# Designing a minibinder against a Flavobacteriaceae HTH domain

The target is an HTH domain-containing protein from Flavobacteriaceae.

Target sequence: MKSIDGMPRNRIKITRKRVFNGKPIRSTRRVERVLKLIIWLKEYRTIKGIAKHLNIHEKSVNRYLNLMVQLGFDVEVKTSKYHEYRITNIQEYFKLE

Starting binder: QPLPPMSPSEARAFAERVPKLRRLARRIARIFGFSEEEEREVYRSLLRELRREVREQRLRRAQ

Every structure and binding outcome here is predicted by computation, not measured.

## The first helix and the target's Tyr93 region

The first variant is Lys20Leu + Leu21Pro, in the binder's first helix. Lys20 forms a salt bridge with target Glu92 and touches Tyr93, while Leu21 rests against target Tyr93 and Phe94. Predicted affinity falls sharply, and the starting design stays. No reliable bound arrangement emerges. Proline probably disrupts the helix, though losing the salt bridge may also matter.

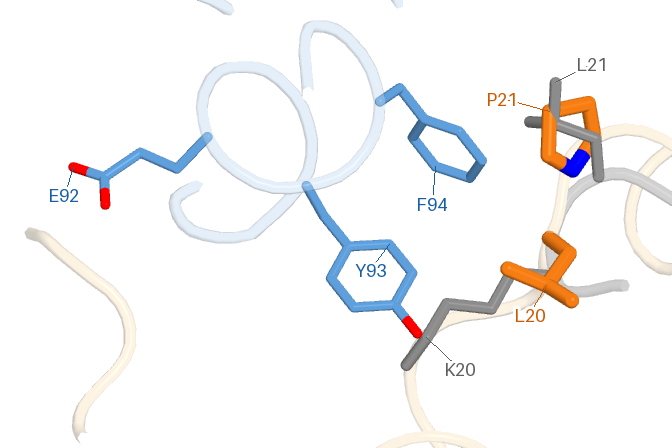
Lys20Leu + Leu21Pro near target Glu92, Tyr93 and Phe94, with old side chains gray, new ones orange and target residues blue. In every panel, a dashed line is a polar contact in that particular model; a bond that most other predictions lack is treated as absent in the text.

Leu24Phe + Ser45Leu enlarges a side chain on each helix. Leu24 sits against target Leu71, Phe73 and Tyr93, and Ser45 grazes target Leu35. The pair underperforms the starting design in silico. The binder cannot be placed with confidence, so crowding at either site is only a plausible explanation.

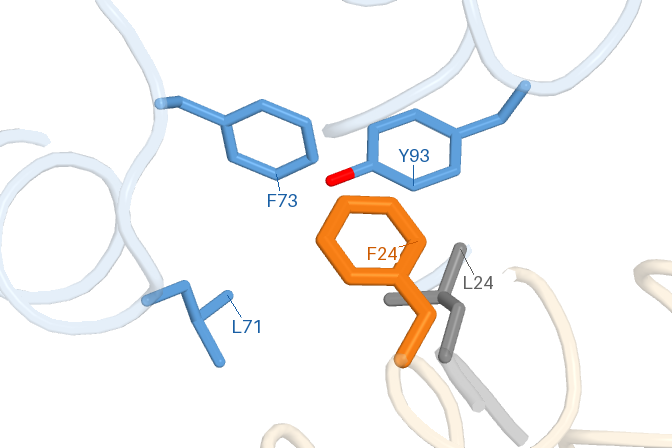
Leu24Phe beside target Leu71, Phe73 and Tyr93.

In Arg17Gln + Phe34Tyr, the original arginine hydrogen-bonds to the target backbone at Gln91, Glu92 and Lys95. Phe34, in the loop between the binder's helices, touches target Ser27 and Val31. Predicted binding is reduced, so neither substitution is kept. The binder shifts, Gln17 retains only the bond to Lys95, and Tyr34 meets only Val31. Binder Glu10 and Ala13 also leave target Leu96. A shorter, neutral side chain may hold this cluster of backbone oxygens less well.

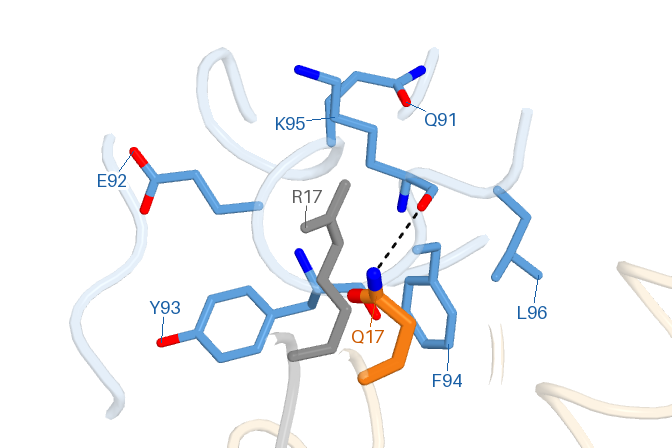
Arg17Gln along the target stretch from Gln91 to Leu96.

## Along the first helix to the target's Arg30 and Leu71

Next comes Ala11Arg + Arg17Lys + Ile31Leu + Phe32Glu. Ala11 has no stable partner, and Arg17 makes the backbone bonds just described. At the helix's far end, Ile31 touches target Gln70 and Leu71, and Phe32 touches target Arg30, Val31 and Val34. The combination is computed to be favorable and becomes the best design so far.

Glu32 forms a salt bridge with target Arg30, hydrogen-bonds to it through the binder backbone, and lies against Val34 and Leu67. Leu31 also reaches target Leu67. Lys17 keeps the bonds to Glu92 and Lys95, while Arg11 finds no lasting contact. Pairing an acid with Arg30 is an attractive explanation, but no substitution is tested alone.

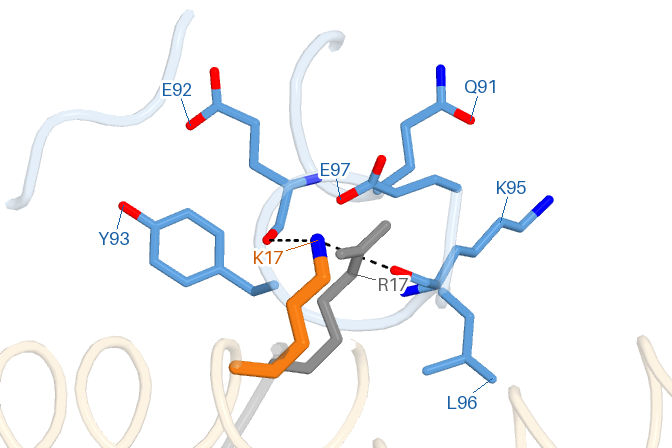
Arg17Lys near target Gln91, Glu92, Tyr93 and Lys95.

Arg27Val + Glu32Trp replaces that glutamate, along with an arginine that touches target Leu71 and hydrogen-bonds to its backbone. Against the best design so far, it is predicted to be strongly deleterious. Val27 still touches Leu71, and Trp32 keeps the backbone bond while spreading over target Val34, Leu67, Met68 and Leu71. The added nonpolar contact apparently cannot repay the lost salt bridge and Arg27 hydrogen bond.

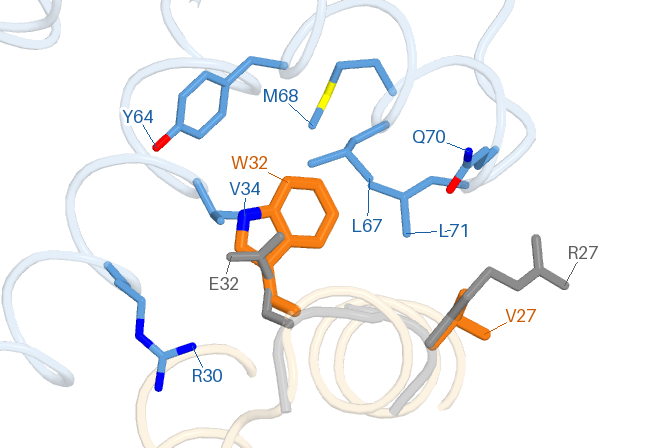
Arg27Val + Glu32Trp among target Arg30, Val34, Leu67, Met68 and Leu71.

Leu31Thr + Glu32Val puts short, branched side chains where leucine covers target Leu67, Gln70 and Leu71 and glutamate pairs with target Arg30. Predicted affinity falls, and the pair is set aside. Thr31 reaches only Leu67, and Val32 keeps only its backbone bond to Arg30. Lost reach and charge are likely causes, and both new residues are also poorer helix formers.

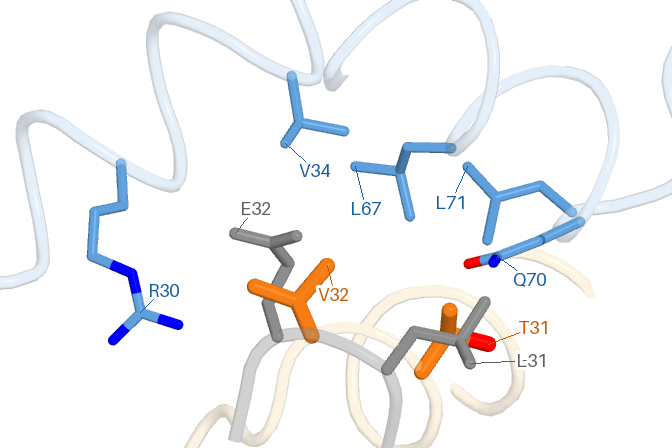
Leu31Thr + Glu32Val facing target Arg30, Val34, Leu67, Gln70 and Leu71.

## Around the target's Phe94 and Leu96

Glu41Leu + Glu53Ser alters the second helix. Glu41 brushes target Val31, while Glu53 forms a salt bridge with target Lys42 and touches Phe94. Predicted binding is improved, and both substitutions are carried forward. Leu41 settles against Val31, and Ser53 stays against Phe94 while hydrogen-bonding to its backbone. Either gain could offset the lost salt bridge, especially as binder Glu49 pairs with Lys42 in this design.

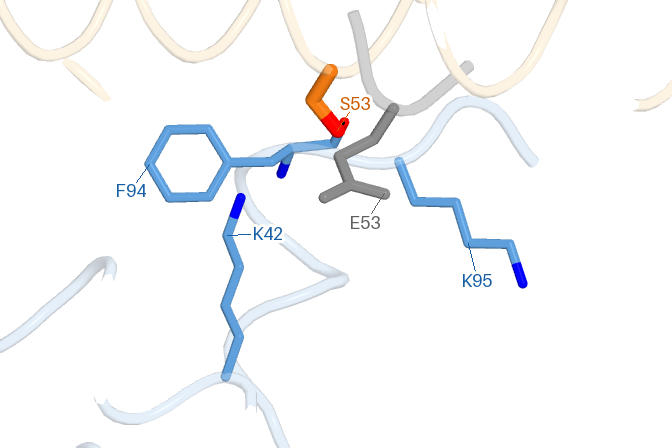
Glu53Ser beside target Lys42, Phe94 and Lys95.

In Glu10Tyr + Leu41Thr + Glu49Ser + Val54Leu, the outgoing Glu10 and Val54 touch target Leu96, and Leu41 touches target Val31. Glu49 lies against target Ile39 and Phe94 while pairing with Lys42. This variant underperforms by a wide margin in silico and is dropped. Tyr10 has no stable contact, Thr41 hardly reaches Val31, and Ser49 keeps only Phe94, although Leu54 stays on Leu96. The penalty may reflect several losses together, including the Lys42 salt bridge.

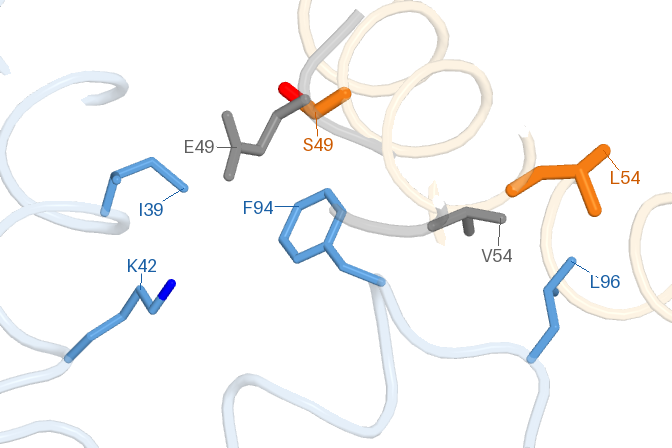
Glu49Ser + Val54Leu with target Ile39, Lys42, Phe94 and Leu96.

Glu16Asp + Leu21His returns to the first helix, where Glu16 has no regular partner and Leu21 touches target Tyr93 and Phe94. The pair is predicted to be neutral, so the best design so far stands. Asp16 remains unengaged, while His21 rests on Tyr93 and hydrogen-bonds to its backbone. Binder Lys20 also pairs with target Glu92. These polar gains may balance reduced packing against Phe94.

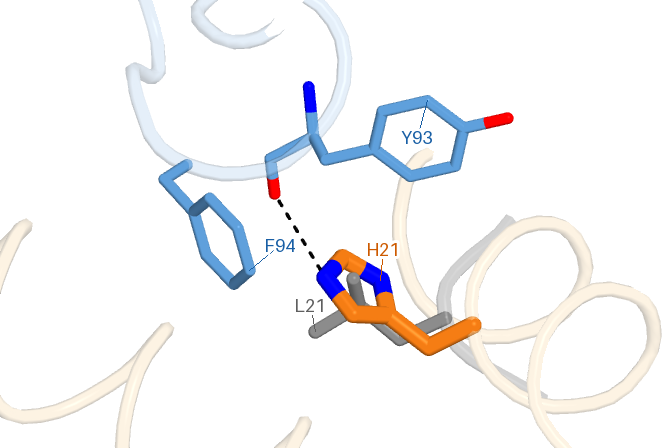
Leu21His next to target Tyr93 and Phe94.

Arg27Met + Val54Phe changes the arginine bonded to the backbone of target Leu71 and the valine resting on target Leu96. Predicted binding is greatly reduced, and neither is kept. Met27 only skims Leu71. Phe54 contacts target Lys95 and Leu96, but binder Leu46 and Ser53 lose their packing against target Phe94. The ring may displace the second helix locally, and the missing Arg27 hydrogen bond may again contribute.

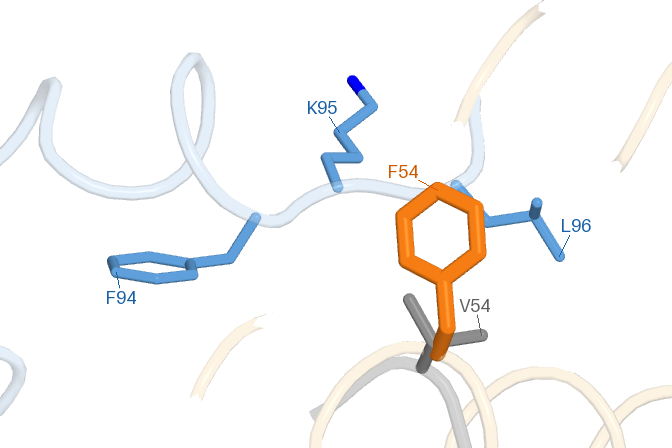
Val54Phe near target Phe94, Lys95 and Leu96.

## The binder's loop and its flanking helices

With Leu21Val + Phe34Arg, the residues replaced are a leucine against target Tyr93 and Phe94 and the loop ring against target Arg30 and Val31. The result is computed to be unfavorable and is not retained. Val21 scarcely reaches either aromatic residue. Arg34 touches Val31 and bonds to the backbone of target Ser27, but binder Glu32 loses its backbone bond to Arg30 and a salt bridge it had with target Arg63. Positive charge beside Arg30 may unsettle this region, while valine seems too short at position 21.

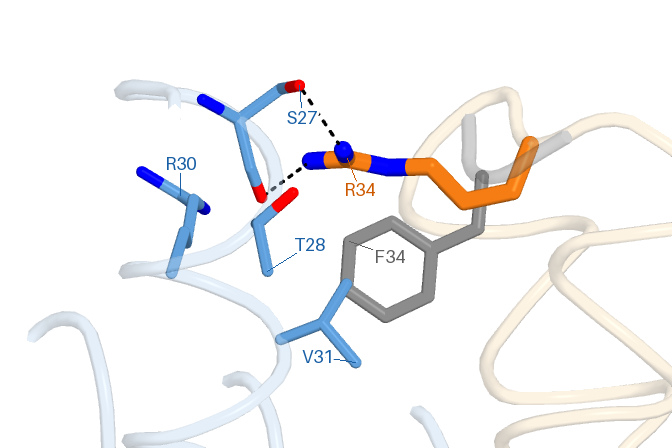
Phe34Arg beside target Ser27, Thr28, Arg30 and Val31.

Leu31Phe + Leu46Phe introduces rings where Leu31 meets target Leu67, Gln70 and Leu71, and where Leu46, on the second helix, meets target Leu35 and Phe94. Predicted affinity falls steeply, so the leucines stay. Phe31 keeps the same partners, and Phe46 adds target Ile38 and Ile39. However, the binder moves: its Ile28 and Glu32 leave target Val34, and the backbone bond to target Arg30 disappears. Extra bulk probably gains local contact at the expense of the overall fit.

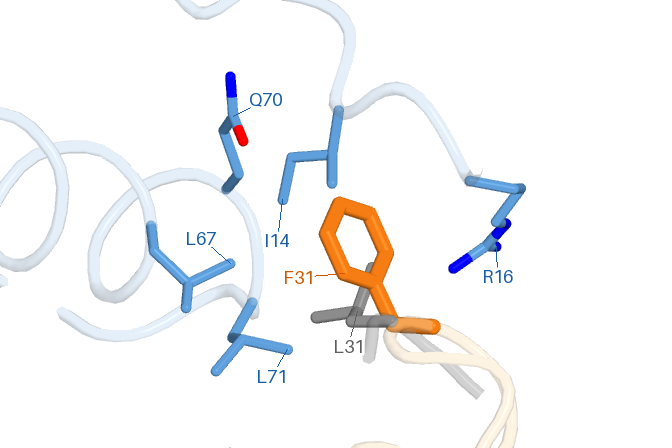
Leu31Phe near target Leu67, Gln70 and Leu71, with the old binder superimposed on the new pose.

Glu10Arg + Leu24Gln + Glu32Arg + Glu49Lys reverses three charges and makes a nonpolar position polar. On the target, Glu10 touches Leu96, Leu24 touches Phe73 and Tyr93, Glu32 pairs with Arg30 and Arg63, and Glu49 pairs with Lys42. The set is predicted to be highly deleterious and is discarded. There is no dependable complex to inspect, but repulsion from the target's basic residues and weaker nonpolar packing are reasonable suspects.

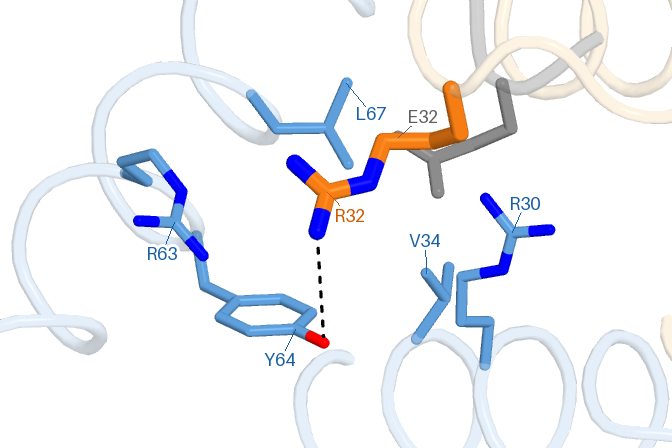
Glu32Arg among target Arg30, Val34, Arg63, Tyr64 and Leu67.

## The edge near target Leu96 and the patch around Leu35

Phe14Tyr + Glu16Gly affects the first helix, where Phe14 lightly brushes target Leu96 and Glu16 makes no lasting contact. Predicted binding is essentially unchanged, and the pair is not adopted. Tyr14 and Gly16 engage the target as little as their predecessors, which probably explains the tolerance.

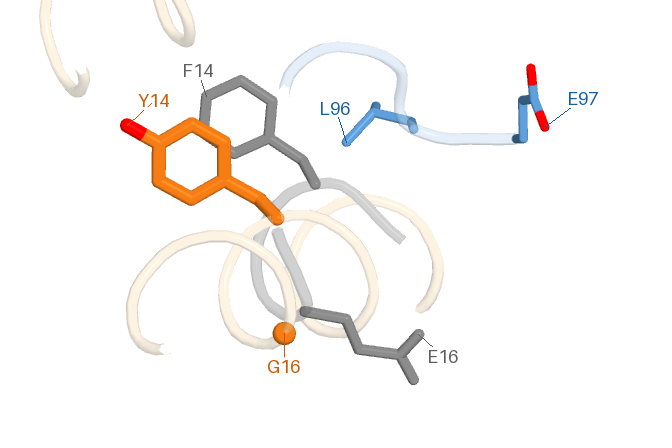
Phe14Tyr + Glu16Gly with target Leu96 and Glu97.

Glu10Trp + Phe34Asp + Leu46Phe + Arg61Leu spans the binder. Glu10 touches target Leu96, Phe34 covers target Arg30 and Val31, Leu46 meets target Leu35 and Phe94, and Arg61 grazes target Leu96 and Glu97. In silico it badly underperforms the best design so far. No trustworthy placement results, so contacts cannot explain why. Removing the loop's ring or again enlarging position 46 could be responsible.

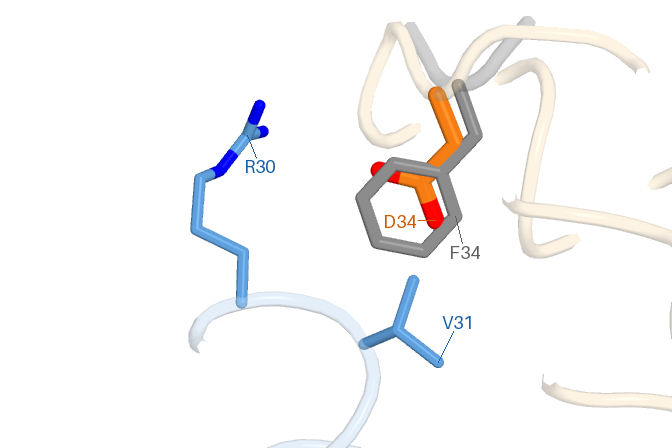
Phe34Asp near target Arg30 and Val31, with the variant superimposed on the earlier design's pose.

Val18Thr + Ser45Gly changes a first-helix valine with no stable target contact and a second-helix serine that now rests on target Leu35. Predicted affinity rises, making this the best design so far. Thr18 remains unengaged and Gly45 only grazes Leu35, while binder Leu21 and Leu41 lose their packing against target Phe94 and Val31, respectively. The contacts do not explain the gain.

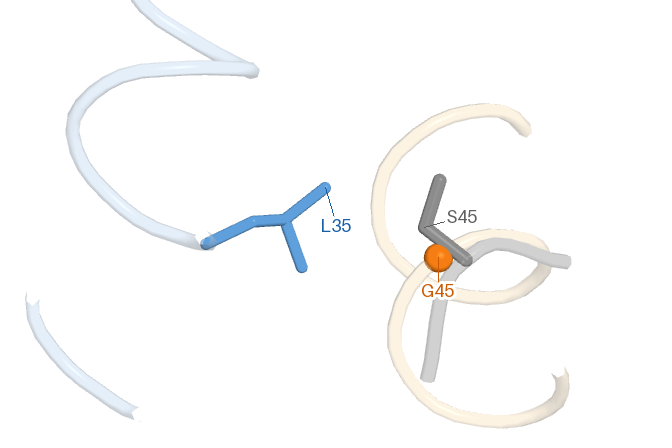
Ser45Gly opposite target Leu35.

In Leu21Ala + Leu31Gly + Leu46Met + Arg61Glu, the outgoing Leu21 touches target Tyr93, Leu31 covers target Leu67, Gln70 and Leu71, and Leu46 meets target Leu35 and Phe94. Arg61 skims the target's end. The variant is computed to be strongly unfavorable and is rejected. Ala21 and Glu61 have no stable partners, Gly31 just brushes Leu71, and Met46 trades Leu35 for Tyr93. Binder Glu32 also loses its backbone bond to target Arg30. Stripping side chains from positions 21 and 31 probably removes useful packing.

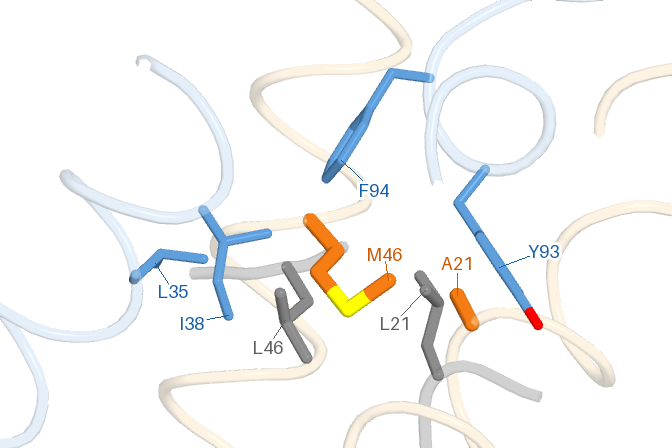
Leu21Ala + Leu46Met around target Leu35, Ile38, Tyr93 and Phe94.

## The whole interface

The best design overall carries Ala11Arg + Arg17Lys + Val18Thr + Ile31Leu + Phe32Glu + Glu41Leu + Ser45Gly + Glu53Ser. It far outperforms the starting design in silico, and its interface is predicted with confidence.

Final binder: QPLPPMSPSERRAFAEKTPKLRRLARRIARLEGFSEEEERLVYRGLLRELRRSVREQRLRRAQ

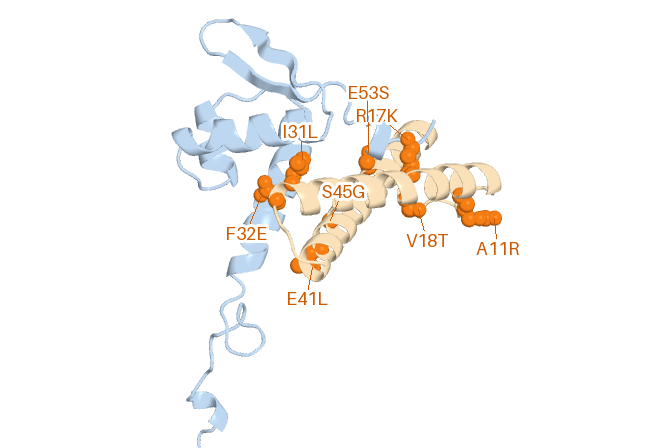
The final complex, with the target pale blue, the binder pale orange and side chains that differ from the start as orange spheres.

The predictions favor a binder that covers this target's nonpolar surface mainly with medium-sized aliphatic side chains. Binder Leu24, Ile28 and Leu31 surround target Leu71, binder Leu46 and Leu50 meet target Phe94, and binder Val54 meets target Leu96. Position 21 appears to need enough reach for target Tyr93, which leucine or histidine supplies. In the loop, phenylalanine at 34 is preferred against target Arg30 and Val31.

Around this core, the favored designs place glutamates at 32 and 49, opposite target Arg30 and Lys42. They use long, basic side chains at 17 and 27 and serine at 53 to hydrogen-bond to the target backbone, and they keep position 45 small.

Because the substitutions come in groups, each single-position preference is an inference. With that limit, the predictions argue against proline within the first helix, positive charge at 32, 34 or 49, shortened side chains at 21 or 31, and aromatic bulk at 24, 31, 32, 46 or 54, even where a ring adds contacts.